Antibody variants against desulfoferrodoxin

The surface this antibody Fv covers on bacterial desulfoferrodoxin is made mostly of loops, with a few strand residues among them. It mixes nonpolar proline and leucine side chains with acidic groups and exposed backbone.

Target sequence: MAKATFYKCNESGDIIVKLAGGSANPACCGKDMVELKANTTDAATEKHVPVVSVDGDVLTATVGEVEHPMLDEHFINFVYVETESGMLVKQLNPGEAPTASFNLNGEKAVAVYEYCNLHGLWVAEL

Starting antibody: VH: EVQLVESGAEVKKPGSSVKVSCKASGDTFSNGRTSWVRQAPGQGLEWMGGIFPLYDFTNYAQKFQGRVTITADESTSTAYMELSSLRSEDTAVYYCARGPSVDEKTTSASGGMDVWGQGTTVTVSS VL: QSALTQPASVSGSLGQSVTISCTGSSSDFGYYNRRSWYQQHPGKAPNLMIYDTTRPSGVSNRFSGSKSGNTASLTISGLQAEDEADYYCSSLRNNGRYVFGGGTKLTVL

Co-folded model of the target and the binder:
Amino acid sequence: MAKATFYKCNESGDIIVKLAGGSANPACCGKDMVELKANTTDAATEKHVPVVSVDGDVLTATVGEVEHPMLDEHFINFVYVETESGMLVKQLNPGEAPTASFNLNGEKAVAVYEYCNLHGLWVAEL
Amino acid sequence: EVQLVESGAEVKKPGSSVKVSCKASGDTFSNGRTSWVRQAPGQGLEWMGGIFPLYDFTNYAQKFQGRVTITADESTSTAYMELSSLRSEDTAVYYCARGPSVDEKTTSASGGMDVWGQGTTVTVSS
Amino acid sequence: QSALTQPASVSGSLGQSVTISCTGSSSDFGYYNRRSWYQQHPGKAPNLMIYDTTRPSGVSNRFSGSKSGNTASLTISGLQAEDEADYYCSSLRNNGRYVFGGGTKLTVL
């Protein structure tokens, strides 16, 4: 099972995840996309690393230990849960709480990612 | 009701700096975004940057990065925009504008710039 | 400068409808990007008319906004003399930065 690899187009702001294939770097807007490295931007860890709880089959992720703002110009775009055999994704919007819940259906979650439009990709390894 | 009052007109020499103030009356200055928008004579609107004091969040248009500094004094409910290394092309009316504020029910706010200052004319001439 | 593209001018007769277009690149318009429309009369500060596709409180229902792909549109129905003004679109990009269009002068004939 391949680890999730995220890419960003700096021109459009598009974010993709590579699900399968070789080592080719994806391109967008005539340029190579930039691979996102989780937990590498210069921003507050306590606001960005997801806080994860699992109760039975329900995983809840809140971004982060200190609640992240959800403003038009600065917000959490999505939460991505990597499981042993798959992934689950929920989009978030400005005006919503920075929280997402998932039914794992017996799968084991191994990592939870979130993407902030200004401060990049962040992960909590489980 | 929020009202914005800007400082008076300024005449500056090339190479100098200007600092325009924007005093908010009414509640919630720190809980809202204050933006700066300029308009050269006969030209369109140009966003320069903004500040959200509650979150200590400031951002700038790429064109002005390195020349503009936006700050706020929460005790006086006043935002400031300082533009350095002035040139004749910086002759413009400088507006401050407010977006919506967060409230006690949520840490999120969504909306456009719905309150504007009266504008500050800055003239740069030798 | 990556300004959004608007026609320089449009005109319409009293009581008619006009539509002002605003076109941007993929970086200007995305899933999360918000478009807005501002009206500006000479010597006055801009006034927010449309946020995304929603009309703020106090704005006449003659003004409506729509969007499709990389284009946003402002439609003014039942044109009145006081609608003669400059109109600016704006976008809030994914990187949290605003951009304005070049502006459209509306003449009411």

All structures and binding effects here are computed, and none has been tested by experiment. Residues are numbered sequentially along each chain, not by an antibody scheme.

At the start, heavy-chain Phe52, Tyr55 and Phe57 of CDR-H2 cover a patch that includes target Pro69, Leu71, His74 and Leu118. Both chains meet the target's acidic Asp72 and Glu73. CDR-L1 lies near target Phe75 and Asn93, and CDR-L3 reaches target Ser12 and Asn117. Each round mutates the best design so far, called the template, and is compared with it.

What does light-chain Y32K do in CDR-L1? Predicted affinity stays about the same, and the template is kept. The tyrosine rests against target Phe75, Asn77, Asn93 and Pro94 and hydrogen-bonds to the backbone of Asn77 and Leu92. Lysine retains the Phe75 contact and the Leu92 bond and adds a bond to Asn93, which may make up for the lost ring.

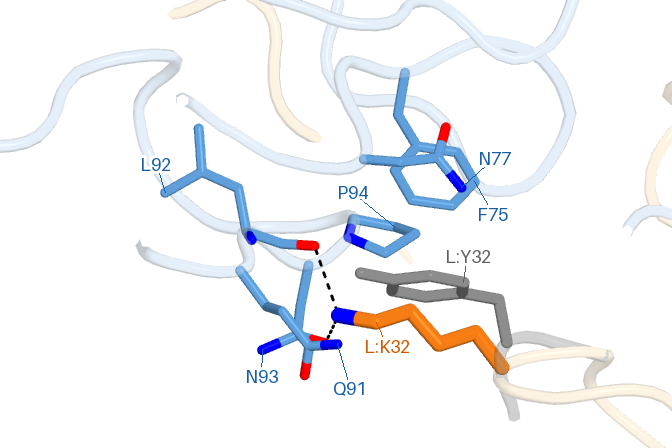
Light-chain Y32K, with the old side chain in gray, the new one in orange, and target Phe75, Asn77, Leu92, Asn93 and Pro94 in blue. These views use one predicted model apiece and draw its polar contacts as dashes; the text goes by what most predictions agree on, which may be fewer bonds.

How does heavy-chain A109H fare in CDR-H3? It is predicted to bind worse and is dropped. The alanine only grazes target Leu71 and Asp72. The histidine variant cannot be placed reliably, so crowding by the larger side chain is only a possibility.

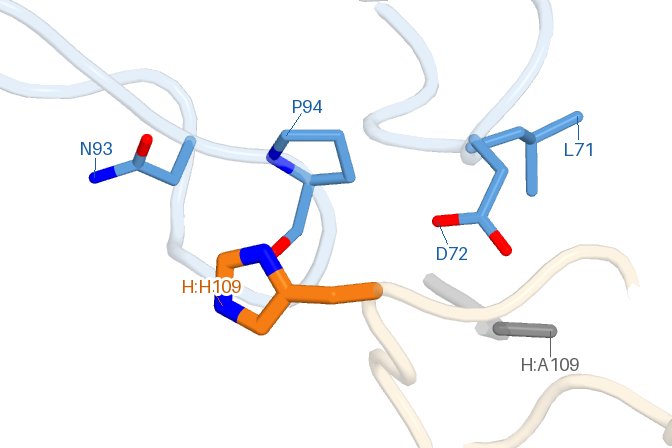
Heavy-chain A109H laid onto the template's pose, beside target Leu71, Asp72, Asn93 and Pro94.

What follows when heavy-chain Y55F removes a hydroxyl from CDR-H2? Predicted affinity increases, and this variant becomes the template. Both rings lie against target Pro69 and Leu71, nonpolar partners that probably suit a ring with no polar group to satisfy. Elsewhere, heavy-chain Thr107 gains a backbone-to-backbone hydrogen bond with target Met70, and light-chain Asn94 settles against target Gly13.

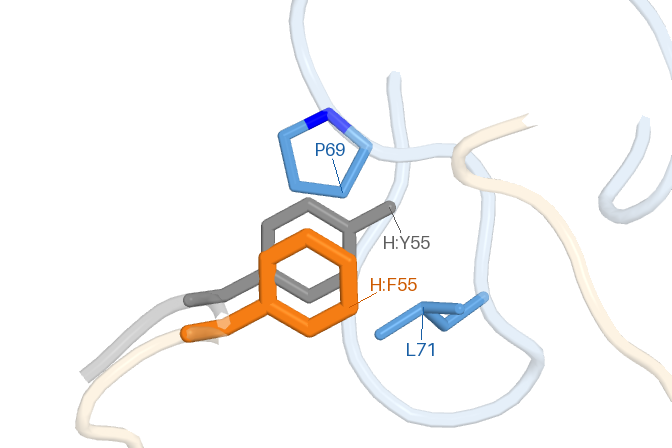
Heavy-chain Y55F with target Pro69 and Leu71.

What is the effect of light-chain G96K in CDR-L3? The variant is predicted to bind far worse, so glycine stays. That glycine sits just within reach of target Glu73, Asn117 and Leu118, while the lysine variant has no dependable pose. The loop may need glycine's small size or its backbone freedom.

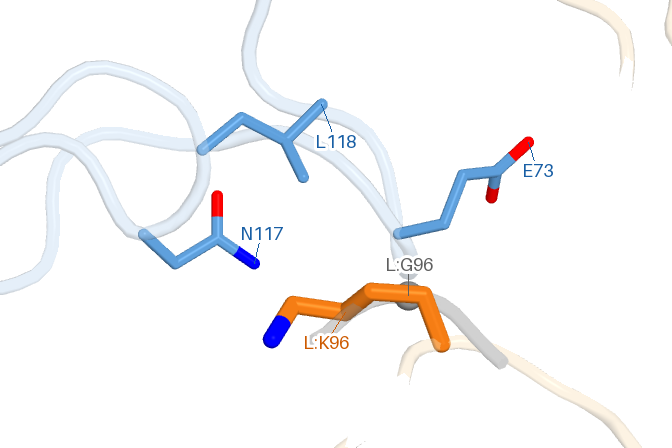
Light-chain G96K with target Glu73, Asn117 and Leu118.

How does a nonpolar ring in CDR-H3, heavy-chain A109F, compare? Predicted affinity decreases, and the template stands. Where alanine brushes target Met70, Leu71 and Asp72, phenylalanine presses on Asp72 and Pro94, and the antibody shifts. Some contacts form, but heavy-chain Phe52 leaves target Leu71 and heavy-chain Thr107 loses its bond to target Met70. Together with the histidine result, this suggests that the position accommodates a ring poorly.

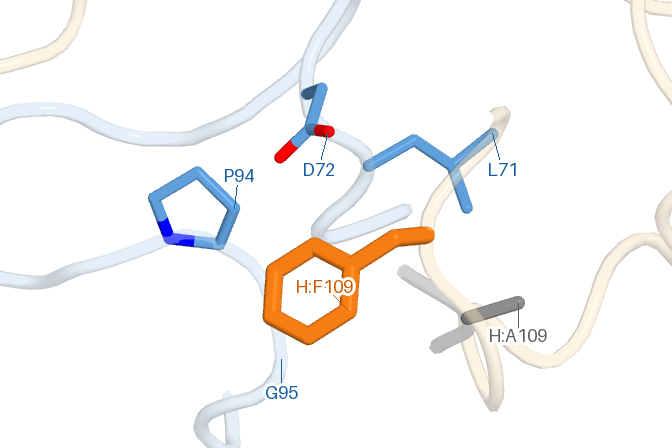
Heavy-chain A109F with target Leu71, Asp72, Pro94 and Gly95.

What happens with heavy-chain T106V/light-chain Y31H, in CDR-H3 and CDR-L1? The pair is predicted to bind better, and both mutations enter the template. Valine lightly touches target Met70, where threonine has no lasting contact. Histidine keeps the tyrosine's hydrogen bond to target Asn93 but gives up its packing against Gln91 and Asn93.

The pose also moves. Heavy-chain Phe55 now reaches target His74 and bonds through its backbone to target His119, and heavy-chain Val102 replaces Phe52 on target Leu71. Heavy-chain Arg33 loses its salt bridge to target Glu73. The gain may come from this new seating, and neither mutation can be credited alone.

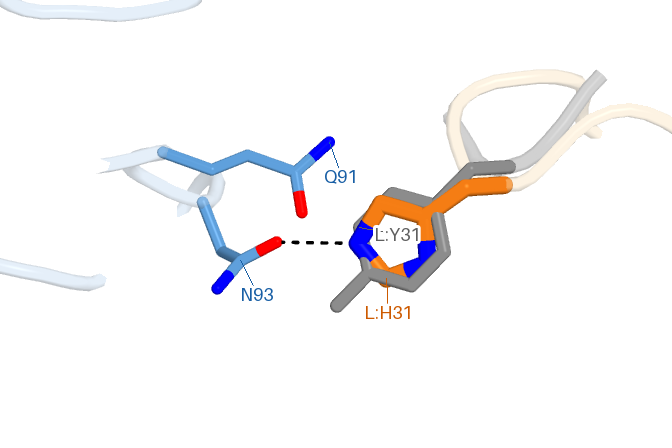
Light-chain Y31H with target Gln91 and Asn93.

Where does heavy-chain V106T/light-chain R93G lead? Predicted affinity decreases sharply, and the pair is set aside. In CDR-L3, the arginine hydrogen-bonds to the backbone of target Glu11 and leans on Ser12, whereas glycine holds no stable contact. Threonine loses valine's light touch on target Met70. Although some packing returns elsewhere, heavy-chain Phe55 loses its bond to target His119. Removing the arginine plausibly loosens CDR-L3, but this round does not separate the two mutations.

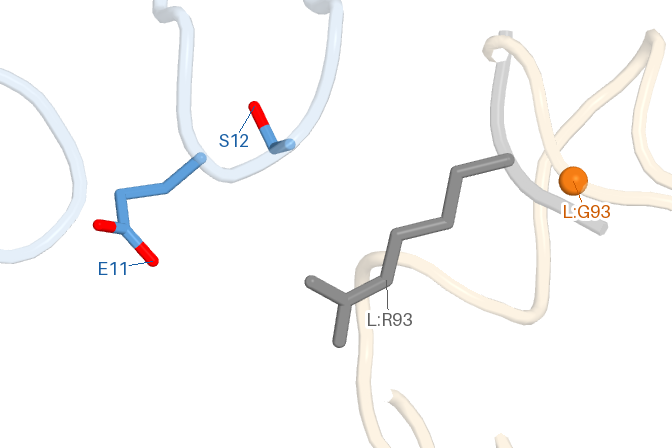
Light-chain R93G with target Glu11 and Ser12.

What comes of heavy-chain F55N/light-chain N94H? This variant is predicted to bind much worse, leaving the template unchanged. Phenylalanine's packing against target Pro69, Leu71 and His74 gives way to glancing contacts from a small polar side chain. In CDR-L3, histidine bonds to the backbone of target Asn10 and Glu11 but lacks asparagine's bonds to target Gly13 and Asn77. The antibody shifts, and light-chain His31 and Tyr32 lose their hydrogen bonds to the target. Either mutation could be responsible.

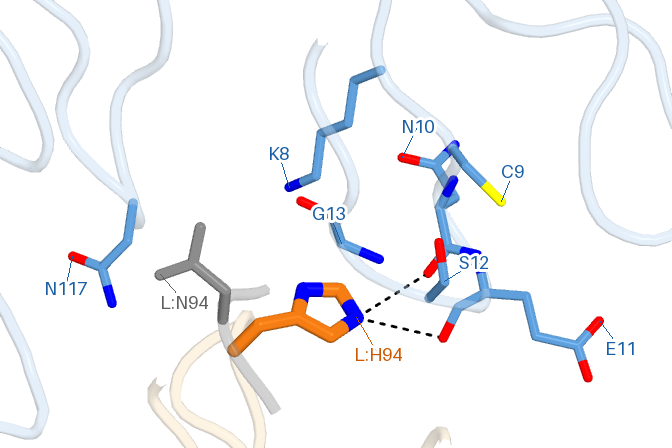
Light-chain N94H with target Asn10, Glu11, Ser12, Gly13 and Asn117.

How does the interface respond to heavy-chain V106K/light-chain N95S? Predicted affinity increases, and both mutations are carried forward. Valine only skims target Met70, while lysine lies against Leu71, presumably using its long hydrocarbon stem. In CDR-L3, serine keeps asparagine's bond to the backbone of target Glu11 and trades contacts with Asn10 and Gly13 for a backbone-to-backbone bond with Ser12. Light-chain Asn94 also pairs with that backbone, and light-chain Arg93 and Arg97 exchange bonds to the target backbone for packing against Glu11. A closer fit of this loop may help, though each mutation's share is unknown.

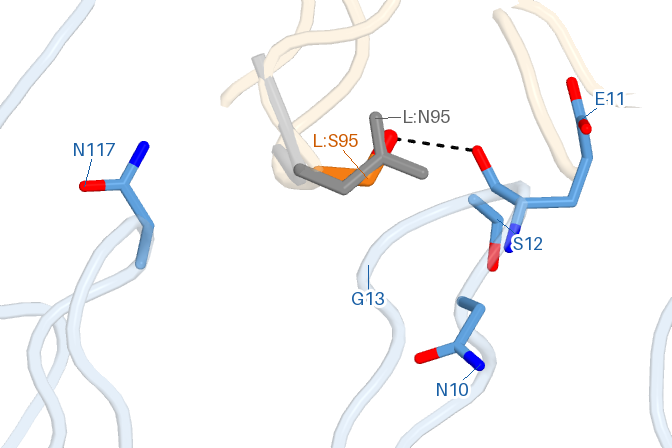
Light-chain N95S with target Asn10, Glu11, Ser12 and Gly13.

What does heavy-chain K106F/light-chain S27H change? Predicted affinity is essentially level, so neither mutation is adopted. Phenylalanine rests on target Pro69 in place of lysine's contact with Leu71. In CDR-L1, histidine turns serine's faint contacts with target Ser12 and Cys29 into firm ones and hydrogen-bonds to Asp14. Added contacts need not improve a prediction, and the two effects might also cancel.

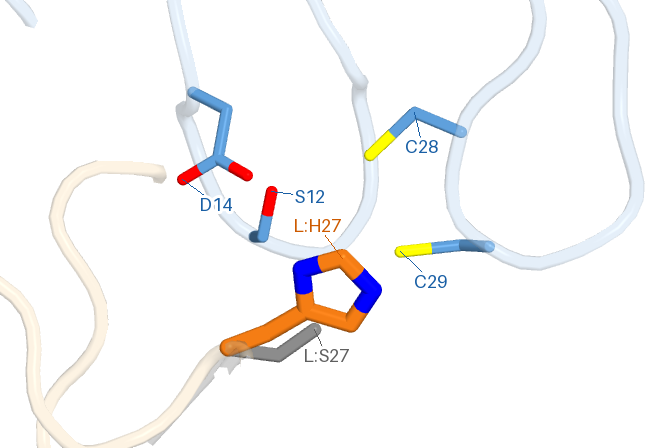
Light-chain S27H with target Ser12, Asp14, Cys28 and Cys29.

What about heavy-chain T107N/light-chain S95K? The pair is predicted to bind far worse and is discarded. In the template, the threonine has no persistent target contact, while the serine bonds to the backbone of target Glu11 and Ser12. A long lysine might disturb that close approach, but the variant yields no trustworthy pose to support the idea.

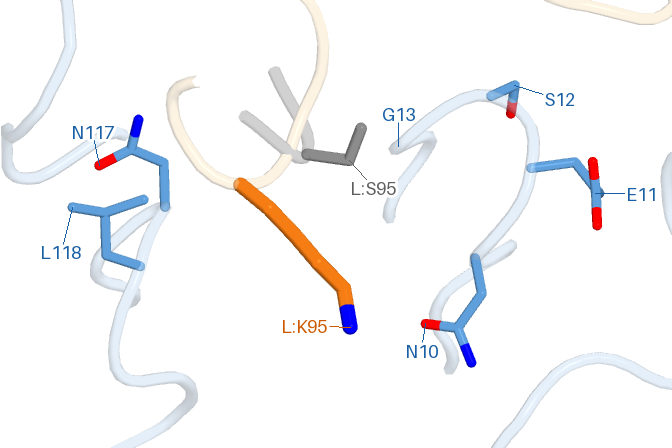
Light-chain S95K with target Asn10, Glu11, Ser12, Gly13, Asn117 and Leu118.

How do two tyrosines, heavy-chain S110Y/light-chain S95Y, perform? Predicted affinity decreases steeply, and both serines remain. The heavy-chain serine, in CDR-H3, just brushes target Asp72, and the light-chain serine holds the target backbone at Glu11 and Ser12. Bulk at either site could interfere, but the variant's placement is too uncertain to tell.

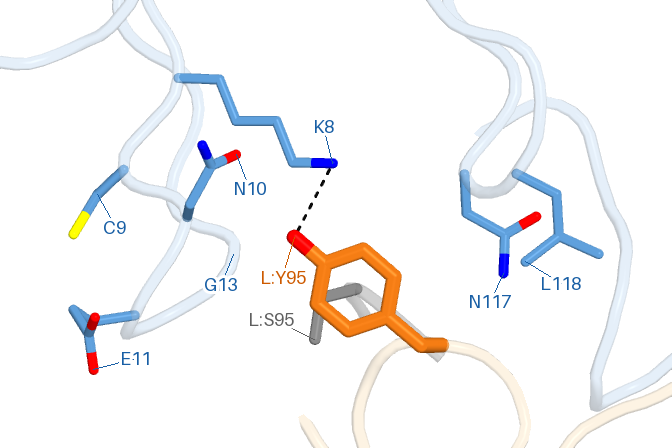
Light-chain S95Y with target Asn10, Glu11, Gly13, Asn117 and Leu118.

What does exchanging one ring for another, heavy-chain F55H, do? The variant is predicted to bind much worse, so phenylalanine is retained. Histidine still meets target Pro69 and His74, keeps the backbone bond to His119 and even adds a hydrogen bond to His74. However, it loses target Leu71, and light-chain Tyr98 loses its bond to target Glu73. A preference for a fully nonpolar ring would fit the tyrosine, asparagine and histidine results alike.

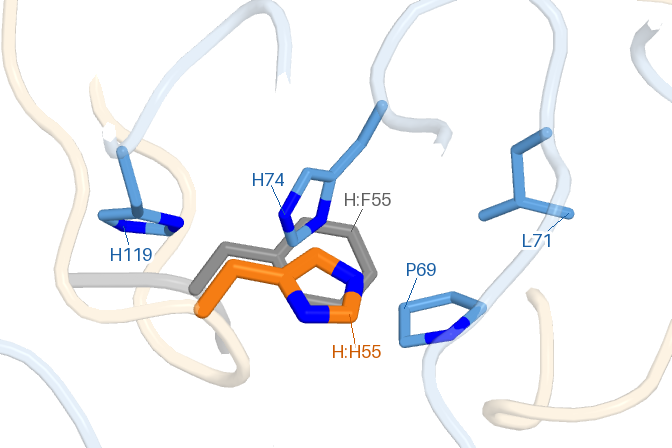
Heavy-chain F55H with target Pro69, Leu71, His74 and His119.

What happens when heavy-chain T107R adds a charge to CDR-H3? Predicted affinity hardly moves, and the template stays. Unlike threonine, arginine reaches the target, forming a salt bridge with Glu67 and lying against Gly95 and Ala97. The cost of desolvating and ordering a flexible, charged side chain may offset these contacts.

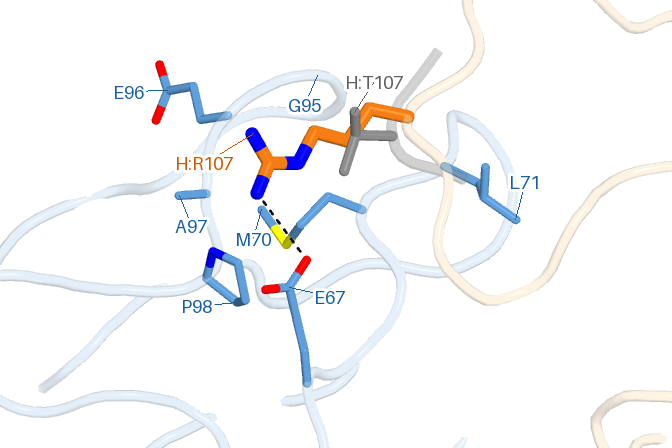
Heavy-chain T107R with target Glu67, Gly95 and Ala97.

And heavy-chain T107S at the same site? It is predicted to bind about as well as the template and is not taken up. Serine grazes target Leu71 and Gly95, where threonine has no steady partner, and heavy-chain Glu104 gains contact with target Pro69. This side chain appears to matter little.

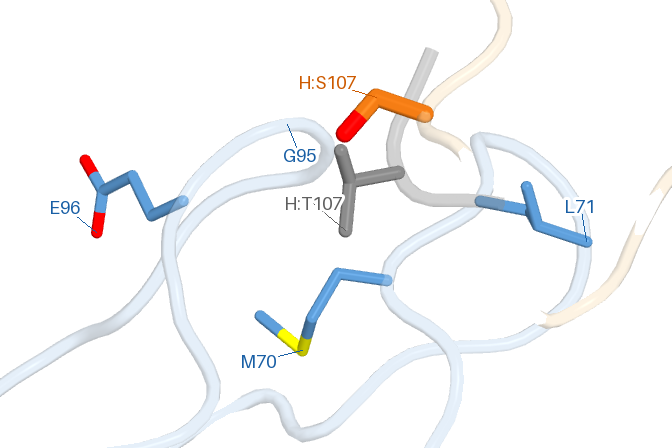
Heavy-chain T107S with target Met70, Leu71, Gly95 and Glu96.

What results from heavy-chain F57W/S110Y? Predicted affinity decreases greatly, and the template is kept. Tryptophan sits against target Leu118 as phenylalanine does, and tyrosine touches target Asp72 as lightly as serine does. Heavy-chain Arg33 even regains its salt bridge with target Glu73, so the contacts do not explain the loss. S110Y appears in two pairs with much lower predicted affinity, which makes it suspect, but it is never tested alone.

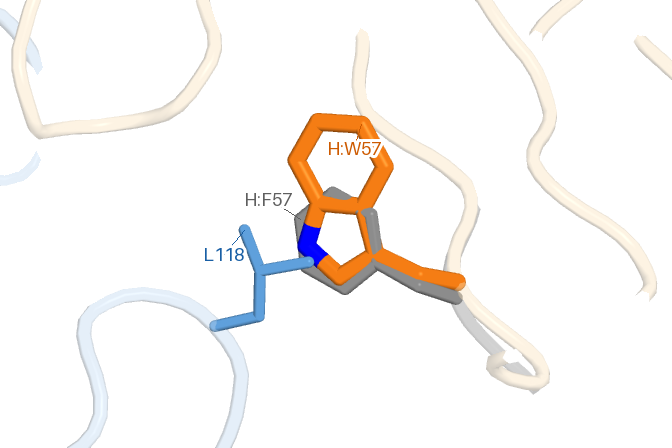
Heavy-chain F57W with target Leu118.

The best design overall carries heavy-chain Y55F/T106K and light-chain Y31H/N95S relative to the start. It is predicted to bind far better than the starting antibody, and its interface is modeled with confidence.

Final antibody: VH: EVQLVESGAEVKKPGSSVKVSCKASGDTFSNGRTSWVRQAPGQGLEWMGGIFPLFDFTNYAQKFQGRVTITADESTSTAYMELSSLRSEDTAVYYCARGPSVDEKKTSASGGMDVWGQGTTVTVSS VL: QSALTQPASVSGSLGQSVTISCTGSSSDFGHYNRRSWYQQHPGKAPNLMIYDTTRPSGVSNRFSGSKSGNTASLTISGLQAEDEADYYCSSLRNSGRYVFGGGTKLTVL

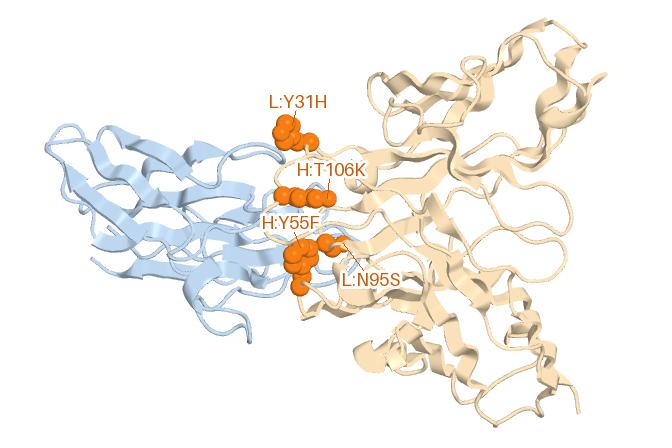
The whole final complex, with the target in pale blue, the antibody in pale orange and the side chains that differ from the start as orange spheres.

On the heavy-chain side, the predictions favor nonpolar cover for target Pro69, Leu71 and His74. The clearest preference is for phenylalanine at heavy-chain position 55 over more polar rings. Heavy-chain Val102 and Lys106 join it on target Leu71, and heavy-chain Phe57 covers target Leu118.

On the light-chain side, the favored interface is largely polar. Light-chain Asn94 and a small Ser95 hydrogen-bond to the target backbone from Glu11 to Gly13, flanked by light-chain Arg93 and Arg97, which form salt bridges with target Glu11. Light-chain His31 bonds to target Asn93, and light-chain Tyr32 rests on target Phe75, although lysine serves about as well there. Light-chain Arg34 and Tyr51 engage target Asp72, and light-chain Leu92 and Tyr98 meet target Glu73. Those four positions and light-chain Arg97 are never varied, and the evidence at light-chain 31 and 93 to 95 comes only from paired mutations.

The predictions argue against rings at heavy-chain 109 and lysine in place of light-chain Gly96. Less certainly, they disfavor removing light-chain Arg93 or adding bulk at light-chain 95 or heavy-chain 110. Extra contacts from heavy-chain 107 bring no predicted gain, so the priority is to preserve the nonpolar packing of CDR-H2 and the close backbone fit of CDR-L3.